Interviewer: The target is a DUF1652 domain-containing protein from Pseudomonas: MTTPRMIANSFRNYLAGYDCLVSISDTHEVTLQFSSHVNPQENITIPGVALDLLANDEAVRRMSEVLHDEFALLLAGARRTPRIGRACS

The starting nanobody is: QWQLVESGGGLVQAGGSLRLSCTASGFDLIYRRVGWYRQTAGNEREWVAFIISDGSTNYADSVKGRFTISRDNAKNTVYLQMNSLKPEDTAVYYCAAGVYEGHWSSWGQGTPVTVSS

A model of the two together, with the target as the first chain:
């Protein structure tokens, strides 16, 4: 599981309802971008993913479980974040 | 179930050092970006530093060169080493964790830091 396309295909198996675009920069930084099929306002960017977490289908499956839980929190409209001043870029 | 717990805060003289810890239970920090924020009474939380899943770090200008963020995945813990502390560093320090940009899904309860002159 070593190319952006292969990683994206693996995510498609485990995260139904989302398209995934995987980008790897010249410095080997991995960015995941997810787009919801049914809610176009739900665009999610995950920068700086360690390549080891995406090394094979099992690693992608484990990551997908994490993402499923995080996306469920987003859909629930969680108000756990306190008021925040300006964040880094 | 998901918890972040800060520790290591306290009272320290100006010029001194403290190391804050942020330990997660119920979820793994290896998948997440972790940030430190600080807050004084009546103000919004101010960003201090973050570390992301691939180990990359960023710092607010006010702490560059004095503070270092690091991660120990085996202990599911992130640290903030604060050196050359100033009275203006006095605040309650919070850690936060999240998977995607622009959102923090978990926050700690905070650990107070007081820097006396």
């Amino acid at each position: 599981m070593t190319t952006p396309r292969m990683i994206a295909n693996s995510f498609r198996n485990y995260l139904a309802g989302y398209d995934c675009l995987v980008s790897i920069s010249d410095t080997h930084e991995v960015t995941l971008q997810f787009s919801s099929h049914v809610n176009p306002q739900e665009n999610i960017t995950i920068p700086g993913v360690a390549l080891d977490l995406l090394a094979n289908d099992e690693a992608v499956r484990r990551m997908s479980e994490v993402l499923h839980d995080e996306f469920a929190l987003l859909l629930a409209g969680a108000r756990r974040t306190p008021r925040i001043g300006r964040a880094c870029s | 179930q998901w918890q972040l717990v800060e520790s290591g805060g306290g009272l320290v003289q100006a010029g001194g050092s403290l190391r804050l810890s942020c330990t997660a239970s119920g979820f793994d920090l290896i998948y997440r970006r972790v940030g430190w924020y600080r807050q004084t009474a009546g103000n919004e939380r101010e960003w201090v530093a973050f570390i992301i899943s691939d180990g990359s770090t960023n710092y607010a200008d006010s702490v560059k060169g004095r503070f270092t963020i690091s991660r120990d995945n085996a202990k599911n813990t992130v640290y903030l080493q604060m050196n050359s502390l100033k009275p203006e560093d006095t605040a309650v320090y919070y850690c936060a964790a999240g998977v995607y940009e622009g959102h923090w899904s978990s926050w700690g309860q905070g650990t107070p830091v007081t820097v006396s002159s």

Designer: Every structure and every effect on binding described here comes from computation, not experiment.

Interviewer: With each chain numbered sequentially, the first step is p.Tyr31Phe in the binder's CDR1. Tyr31 rests against the target's Leu53, Met63 and Val66. What happens?

Designer: The variant scores far below the start, with no reliable placement on the target. Only a hydroxyl is removed, so that group seems to matter, though the contacts don't show why.

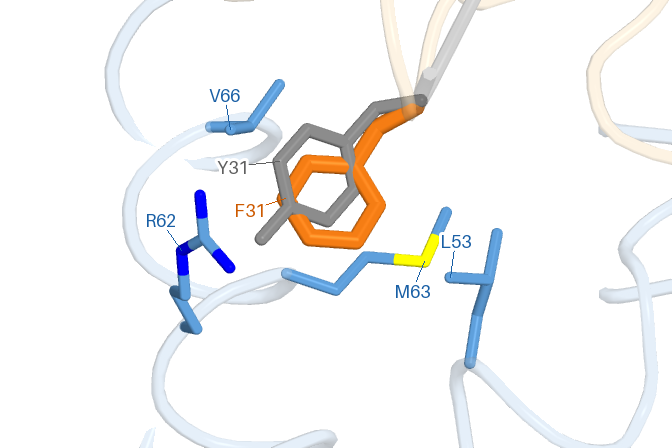
The binder's p.Tyr31Phe, old side chain gray and new orange, with target Leu53, Arg62, Met63 and Val66 in blue. Dashes in these pictures mark polar contacts in a single prediction; the text counts only contacts that most of the models share.

Interviewer: Next door, binder Arg32 forms a salt bridge with target Glu70. What about p.Arg32Met?

Designer: It underperforms in silico, and its binding position is uncertain. Methionine is long but uncharged, so it probably leaves that glutamate short of a polar partner.

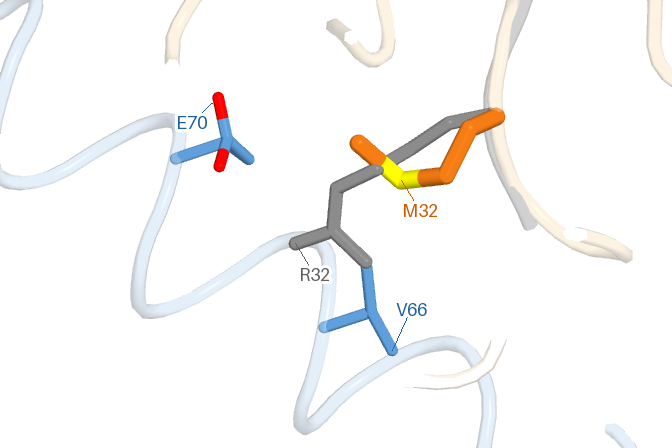
The substitution p.Arg32Met beside target Val66 and Glu70.

Interviewer: In CDR3, Val99 touches target Ile46 and Glu70. How does p.Val99Ile fare?

Designer: It is predicted to be harmless but no improvement, so valine stays. Isoleucine touches target Leu67 and Glu70, while binder Phe50 loses contact with target Cys88. One extra carbon appears to trade contacts without net benefit.

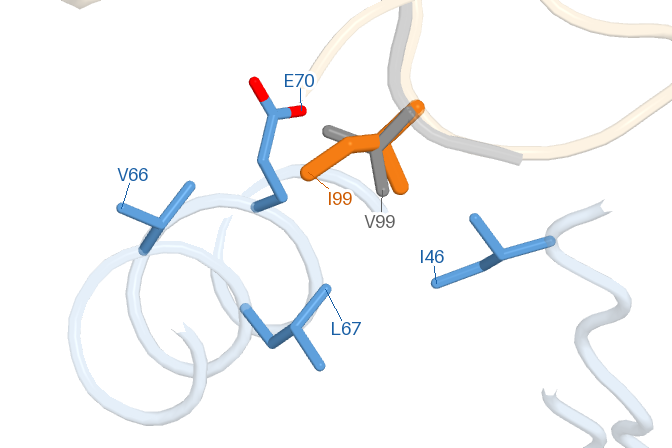
The substitution p.Val99Ile among target Ile46, Val66, Leu67 and Glu70.

Interviewer: And p.Tyr31Asn, where the binder's tyrosine meets target Leu53, Met63 and Val66?

Designer: That comes out far behind in the prediction, without a dependable model of the complex. A short, polar amide is probably a poor cover for those hydrophobic helix residues.

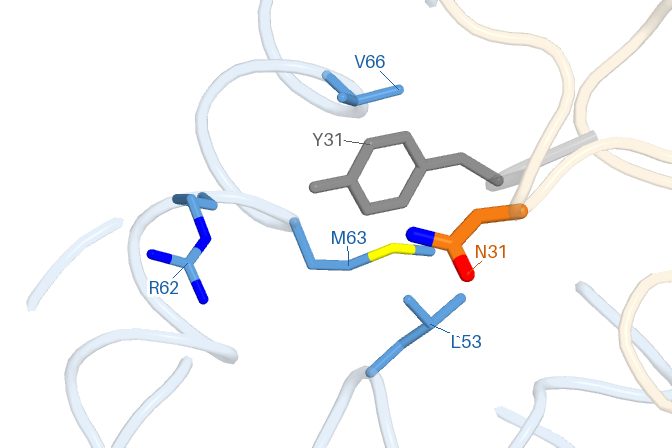
The p.Tyr31Asn variant laid onto the earlier pose, with target Leu53, Arg62, Met63 and Val66.

Interviewer: Asp54 in CDR2 touches target Gly48 and Ala50, shares a backbone hydrogen bond with that glycine, and lies near the target's similarly charged Glu29. What does p.Asp54Arg do?

Designer: It scores below the working design, which is still the start. No convincing pose emerges. Reversing the charge looks attractive beside a glutamate, but arginine may be too long here.

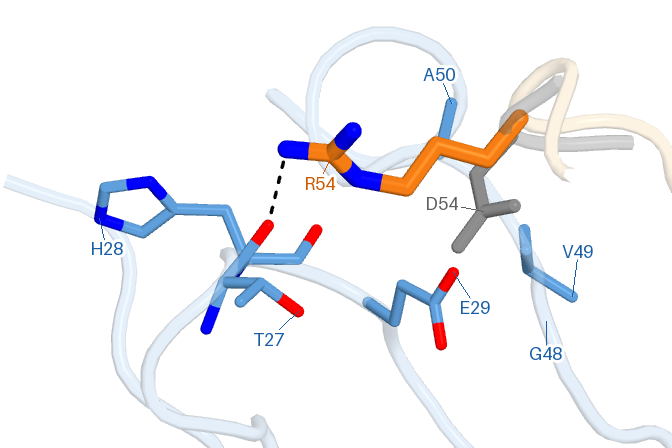
The substitution p.Asp54Arg near target Glu29, Gly48 and Ala50.

Interviewer: What of p.Tyr31Asp, replacing the binder's ring against target Leu53, Met63 and Val66?

Designer: It is predicted to be very harmful, and the binder's placement is unresolved. Aspartate removes the ring and would put a charge against a nonpolar surface, which is likely costly.

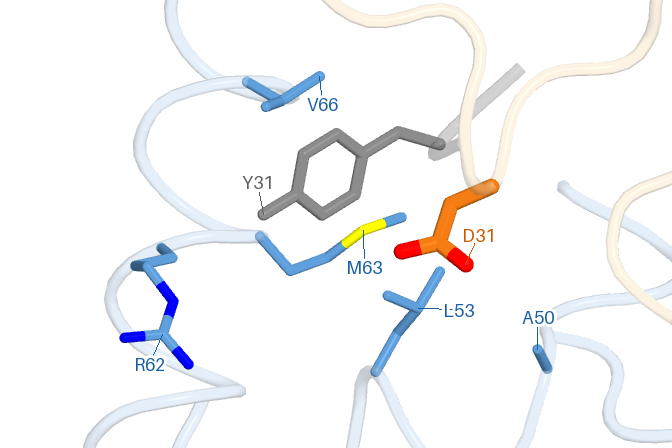
The p.Tyr31Asp variant laid onto the earlier pose, with target Ala50, Leu53, Arg62, Met63 and Val66.

Interviewer: How about p.Asp54His, at the binder's contact with target Gly48 and Ala50?

Designer: It scores about level, so aspartate is retained. Histidine keeps the backbone bond to target Gly48, hydrogen-bonds to the backbone of Thr27, and touches Thr27, Glu29 and Ala50. Since removing the negative charge brings no gain, the repulsion may be minor.

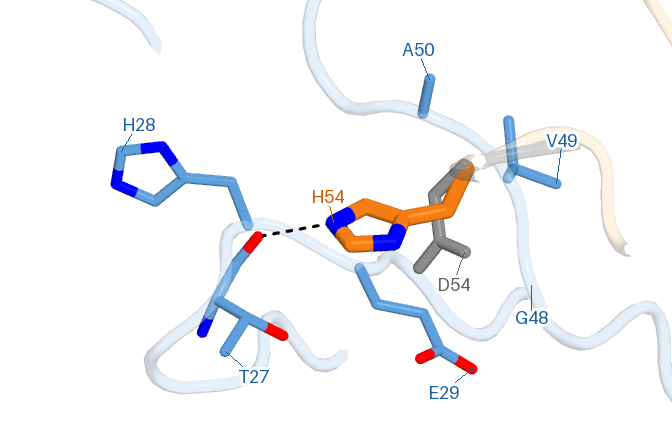
The substitution p.Asp54His with target Thr27, Glu29, Gly48 and Ala50.

Interviewer: And p.Asp54Phe, in that same spot beside target Gly48 and Ala50?

Designer: This underperforms badly in silico and yields no trustworthy pose. Histidine's ring is tolerated, so the trouble may be a larger ring with no polar groups.

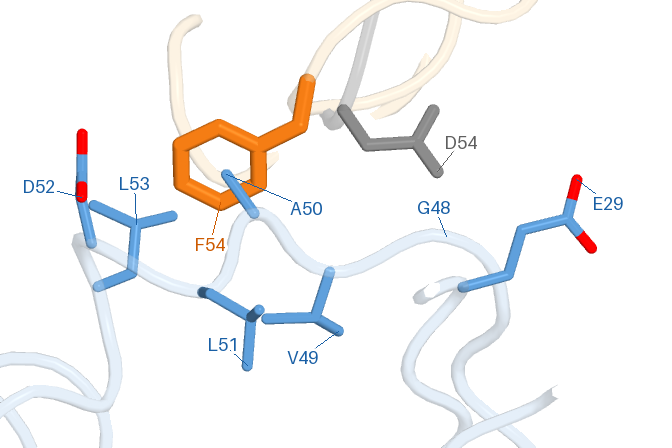
The p.Asp54Phe variant laid onto the earlier pose, near target Glu29, Gly48, Val49 and Ala50.

Interviewer: Ile30 in CDR1 only grazes target Leu53. What follows from p.Ile30Tyr?

Designer: The variant scores far below the working design. Its placement is too uncertain to read contacts from, though there may simply be no room for a ring.

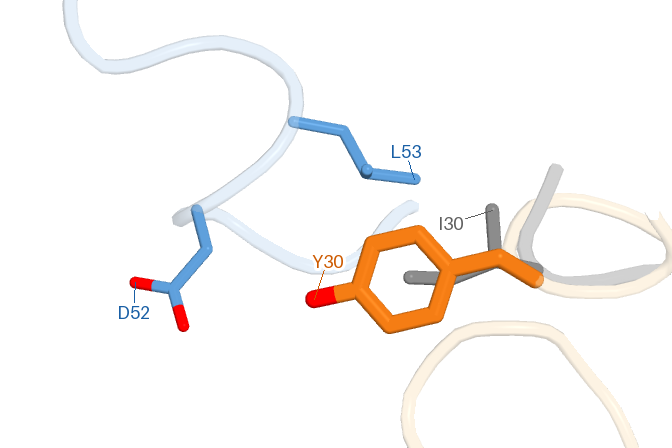
The p.Ile30Tyr variant laid onto the earlier pose, with target Asp52 and Leu53.

Interviewer: Then p.Arg32Tyr, at the binder's salt bridge to target Glu70?

Designer: It comes out ahead in the prediction and becomes the working design. Tyr32 hydrogen-bonds to target Glu70 and lies against both it and Val66. The pose shifts: binder Trp2 reaches target Arg80, and binder Ser105 forms a backbone bond with it, while binder Arg45, Trp47 and Phe50 give up contacts with target Gly85 or Cys88. Tyrosine plausibly adds packing while supplying the polar partner that methionine cannot.

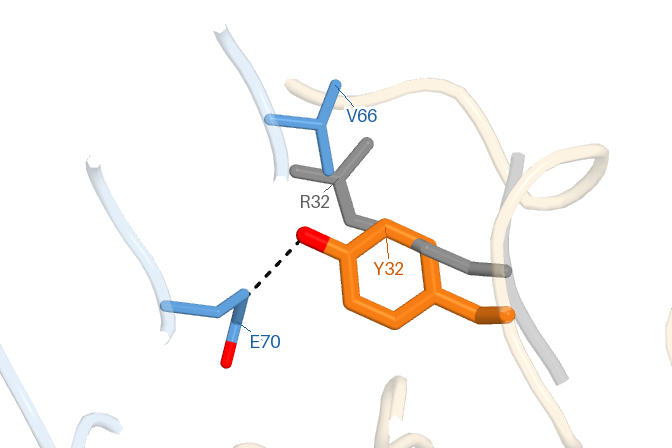
The substitution p.Arg32Tyr beside target Val66 and Glu70.

Interviewer: With Tyr32 in place, what does p.Tyr31Phe do at the binder's contact with target Leu53, Met63 and Val66?

Designer: It scores below the working design. Phenylalanine keeps those neighbours and adds target Arg62, but the pose moves. Binder Trp47 and Phe50 regain target Cys88, and the newly formed contacts with target Arg80 disappear. The hydroxyl may help set the binder's orientation.

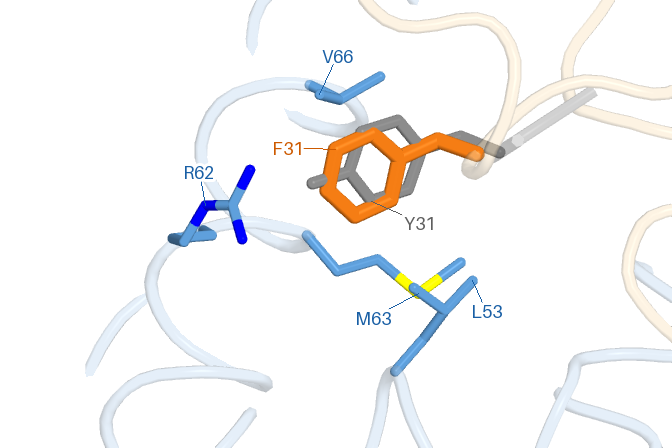
The substitution p.Tyr31Phe with target Leu53, Arg62, Met63 and Val66.

Interviewer: Ile52 in CDR2 sits against target Gly48. How does p.Ile52His compare?

Designer: It outperforms the working design in silico and is carried forward. His52 covers target Pro47 as well as Gly48. As the pose adjusts, binder Ser53 gains a hydrogen bond to that glycine's backbone, and binder Asp54 and Tyr100 meet target Ala50 and Phe71 respectively, though binder Ser105 loses its backbone bond. A flat ring may fit the proline and glycine better than a branched chain does.

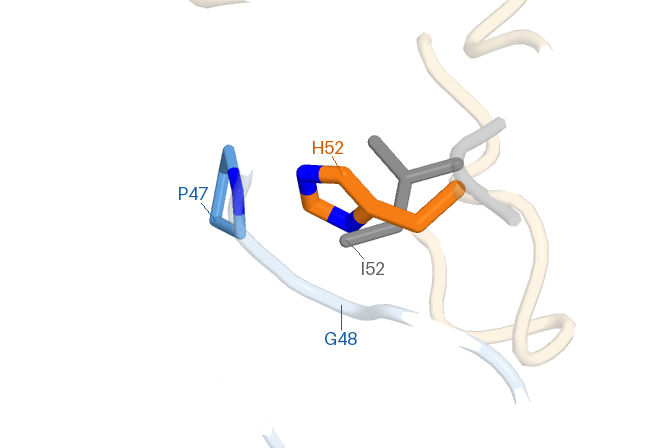
The substitution p.Ile52His beside target Pro47 and Gly48.

Interviewer: Ser106 in CDR3 has no consistent contact with the target. What about p.Ser106Glu?

Designer: The prediction is essentially a tie, so serine remains. Glutamate forms a salt bridge with target Arg80, and the pose shifts. The charge pair may only just repay the cost of displacing water.

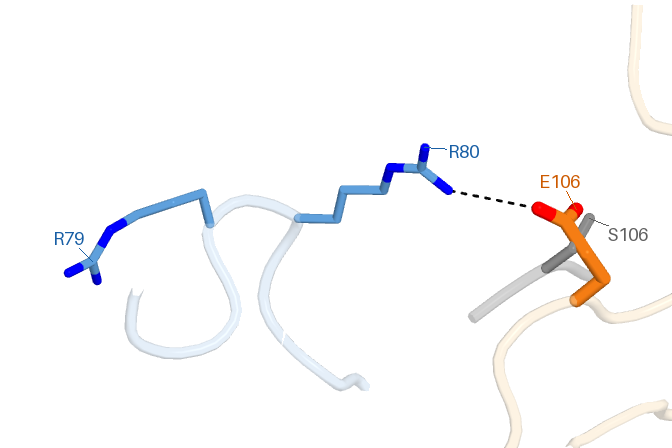
The substitution p.Ser106Glu near target Arg79 and Arg80.

Interviewer: What happens with p.Val99Arg, where the binder's valine meets target Ile46 and Glu70?

Designer: It comes out far behind in the prediction, with no credible bound arrangement. Despite the nearby glutamate, a long, charged side chain probably cannot fit where valine does.

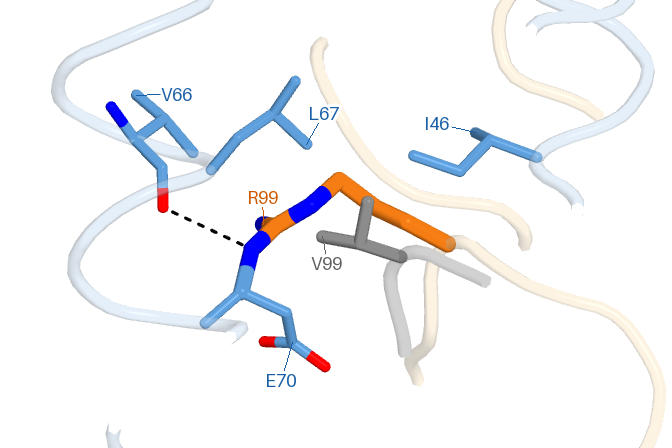
The substitution p.Val99Arg among target Ile46, Val66, Leu67 and Glu70.

Interviewer: And p.Val99Trp, at that same contact with target Ile46 and Glu70?

Designer: It is predicted to be very harmful. Tryptophan touches both residues, but binder Glu101 loses its backbone bond and packing with target Thr45, and binder Tyr100 leaves target Phe71. Added framework contacts, including a salt bridge from binder Glu44 to target Arg83, don't compensate. The bulk seems to lever CDR3 off the target's strand.

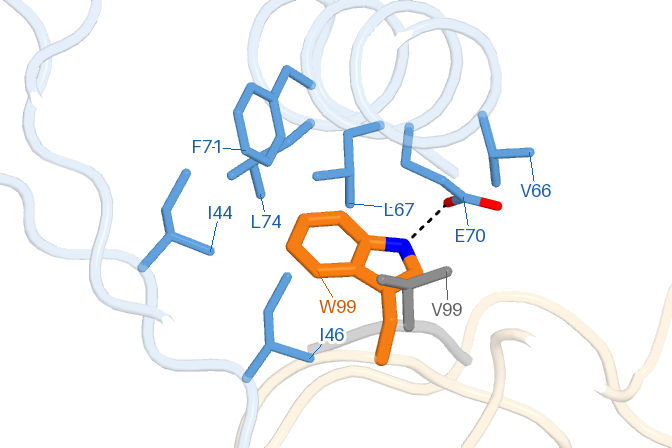
The substitution p.Val99Trp with target Ile44, Ile46, Glu70 and Phe71.

Interviewer: How does p.Tyr31Met fare, replacing the binder's tyrosine against target Leu53, Met63 and Val66?

Designer: It underperforms by a wide margin in silico. Methionine touches the same residues, so the contacts alone don't explain it. A flexible chain may cover the patch less well than a rigid ring.

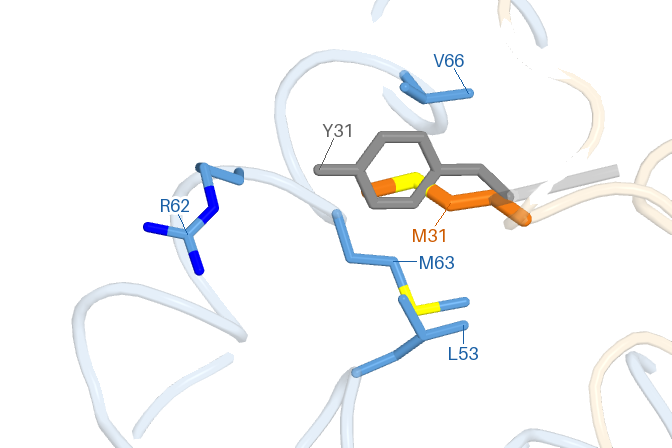
The substitution p.Tyr31Met with target Leu53, Arg62, Met63 and Val66.

Interviewer: Tyr100 in CDR3 lies against target Ile44, Phe71 and Leu74. What does p.Tyr100Ile do?

Designer: It is predicted to be helpful and joins the working design. Isoleucine keeps those partners, binder His103 now reaches target Leu74, and binder Ser105 recovers its backbone bond to target Arg80. A smaller, wholly nonpolar side chain may suit this hydrophobic patch and let the loop settle closer.

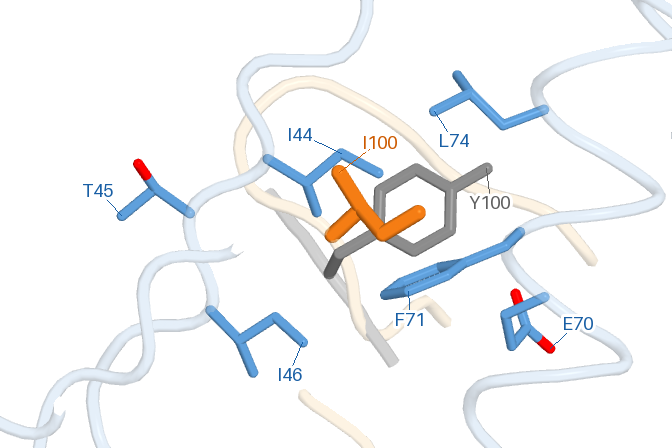
The substitution p.Tyr100Ile among target Ile44, Phe71 and Leu74.

Interviewer: Which design ranks highest overall?

Designer: The one carrying p.Arg32Tyr + p.Ile52His + p.Tyr100Ile, which scores far above the start and has a confidently predicted interface: QWQLVESGGGLVQAGGSLRLSCTASGFDLIYYRVGWYRQTAGNEREWVAFIHSDGSTNYADSVKGRFTISRDNAKNTVYLQMNSLKPEDTAVYYCAAGVIEGHWSSWGQGTPVTVSS

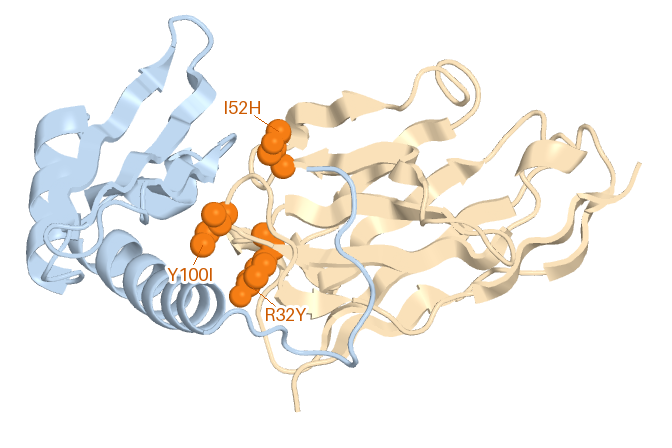
The whole final complex, target pale blue and binder pale orange, with side chains that differ from the start as orange spheres.

Interviewer: So what does this target want from a binder?

Designer: Against the target's helices, the predictions favor neighbouring tyrosines in CDR1. Tyr31 covers target Leu53, Met63 and Val66, and outranks every replacement tried. Tyr32 combines packing with a hydrogen bond to target Glu70.

In CDR3 they favor compact hydrophobic residues: valine or isoleucine at 99, and isoleucine at 100 against target Ile44, Phe71 and Leu74. In CDR2 they favor histidine at 52, over target Pro47 and Gly48, and a modestly sized polar residue, aspartate or histidine, at 54. Backbone hydrogen bonds complete the modelled interface, linking binder Ser53 and Asp54 to target Gly48, binder Glu101 to target Thr45, and binder Ser105 to target Arg80.

The predictions argue against tyrosine at binder position 30, methionine at 32, arginine or phenylalanine at 54, and arginine or tryptophan at 99. None of the substitutions that introduce a charge near an opposite one comes out ahead, so fit and hydrogen bonding look like the better guides here.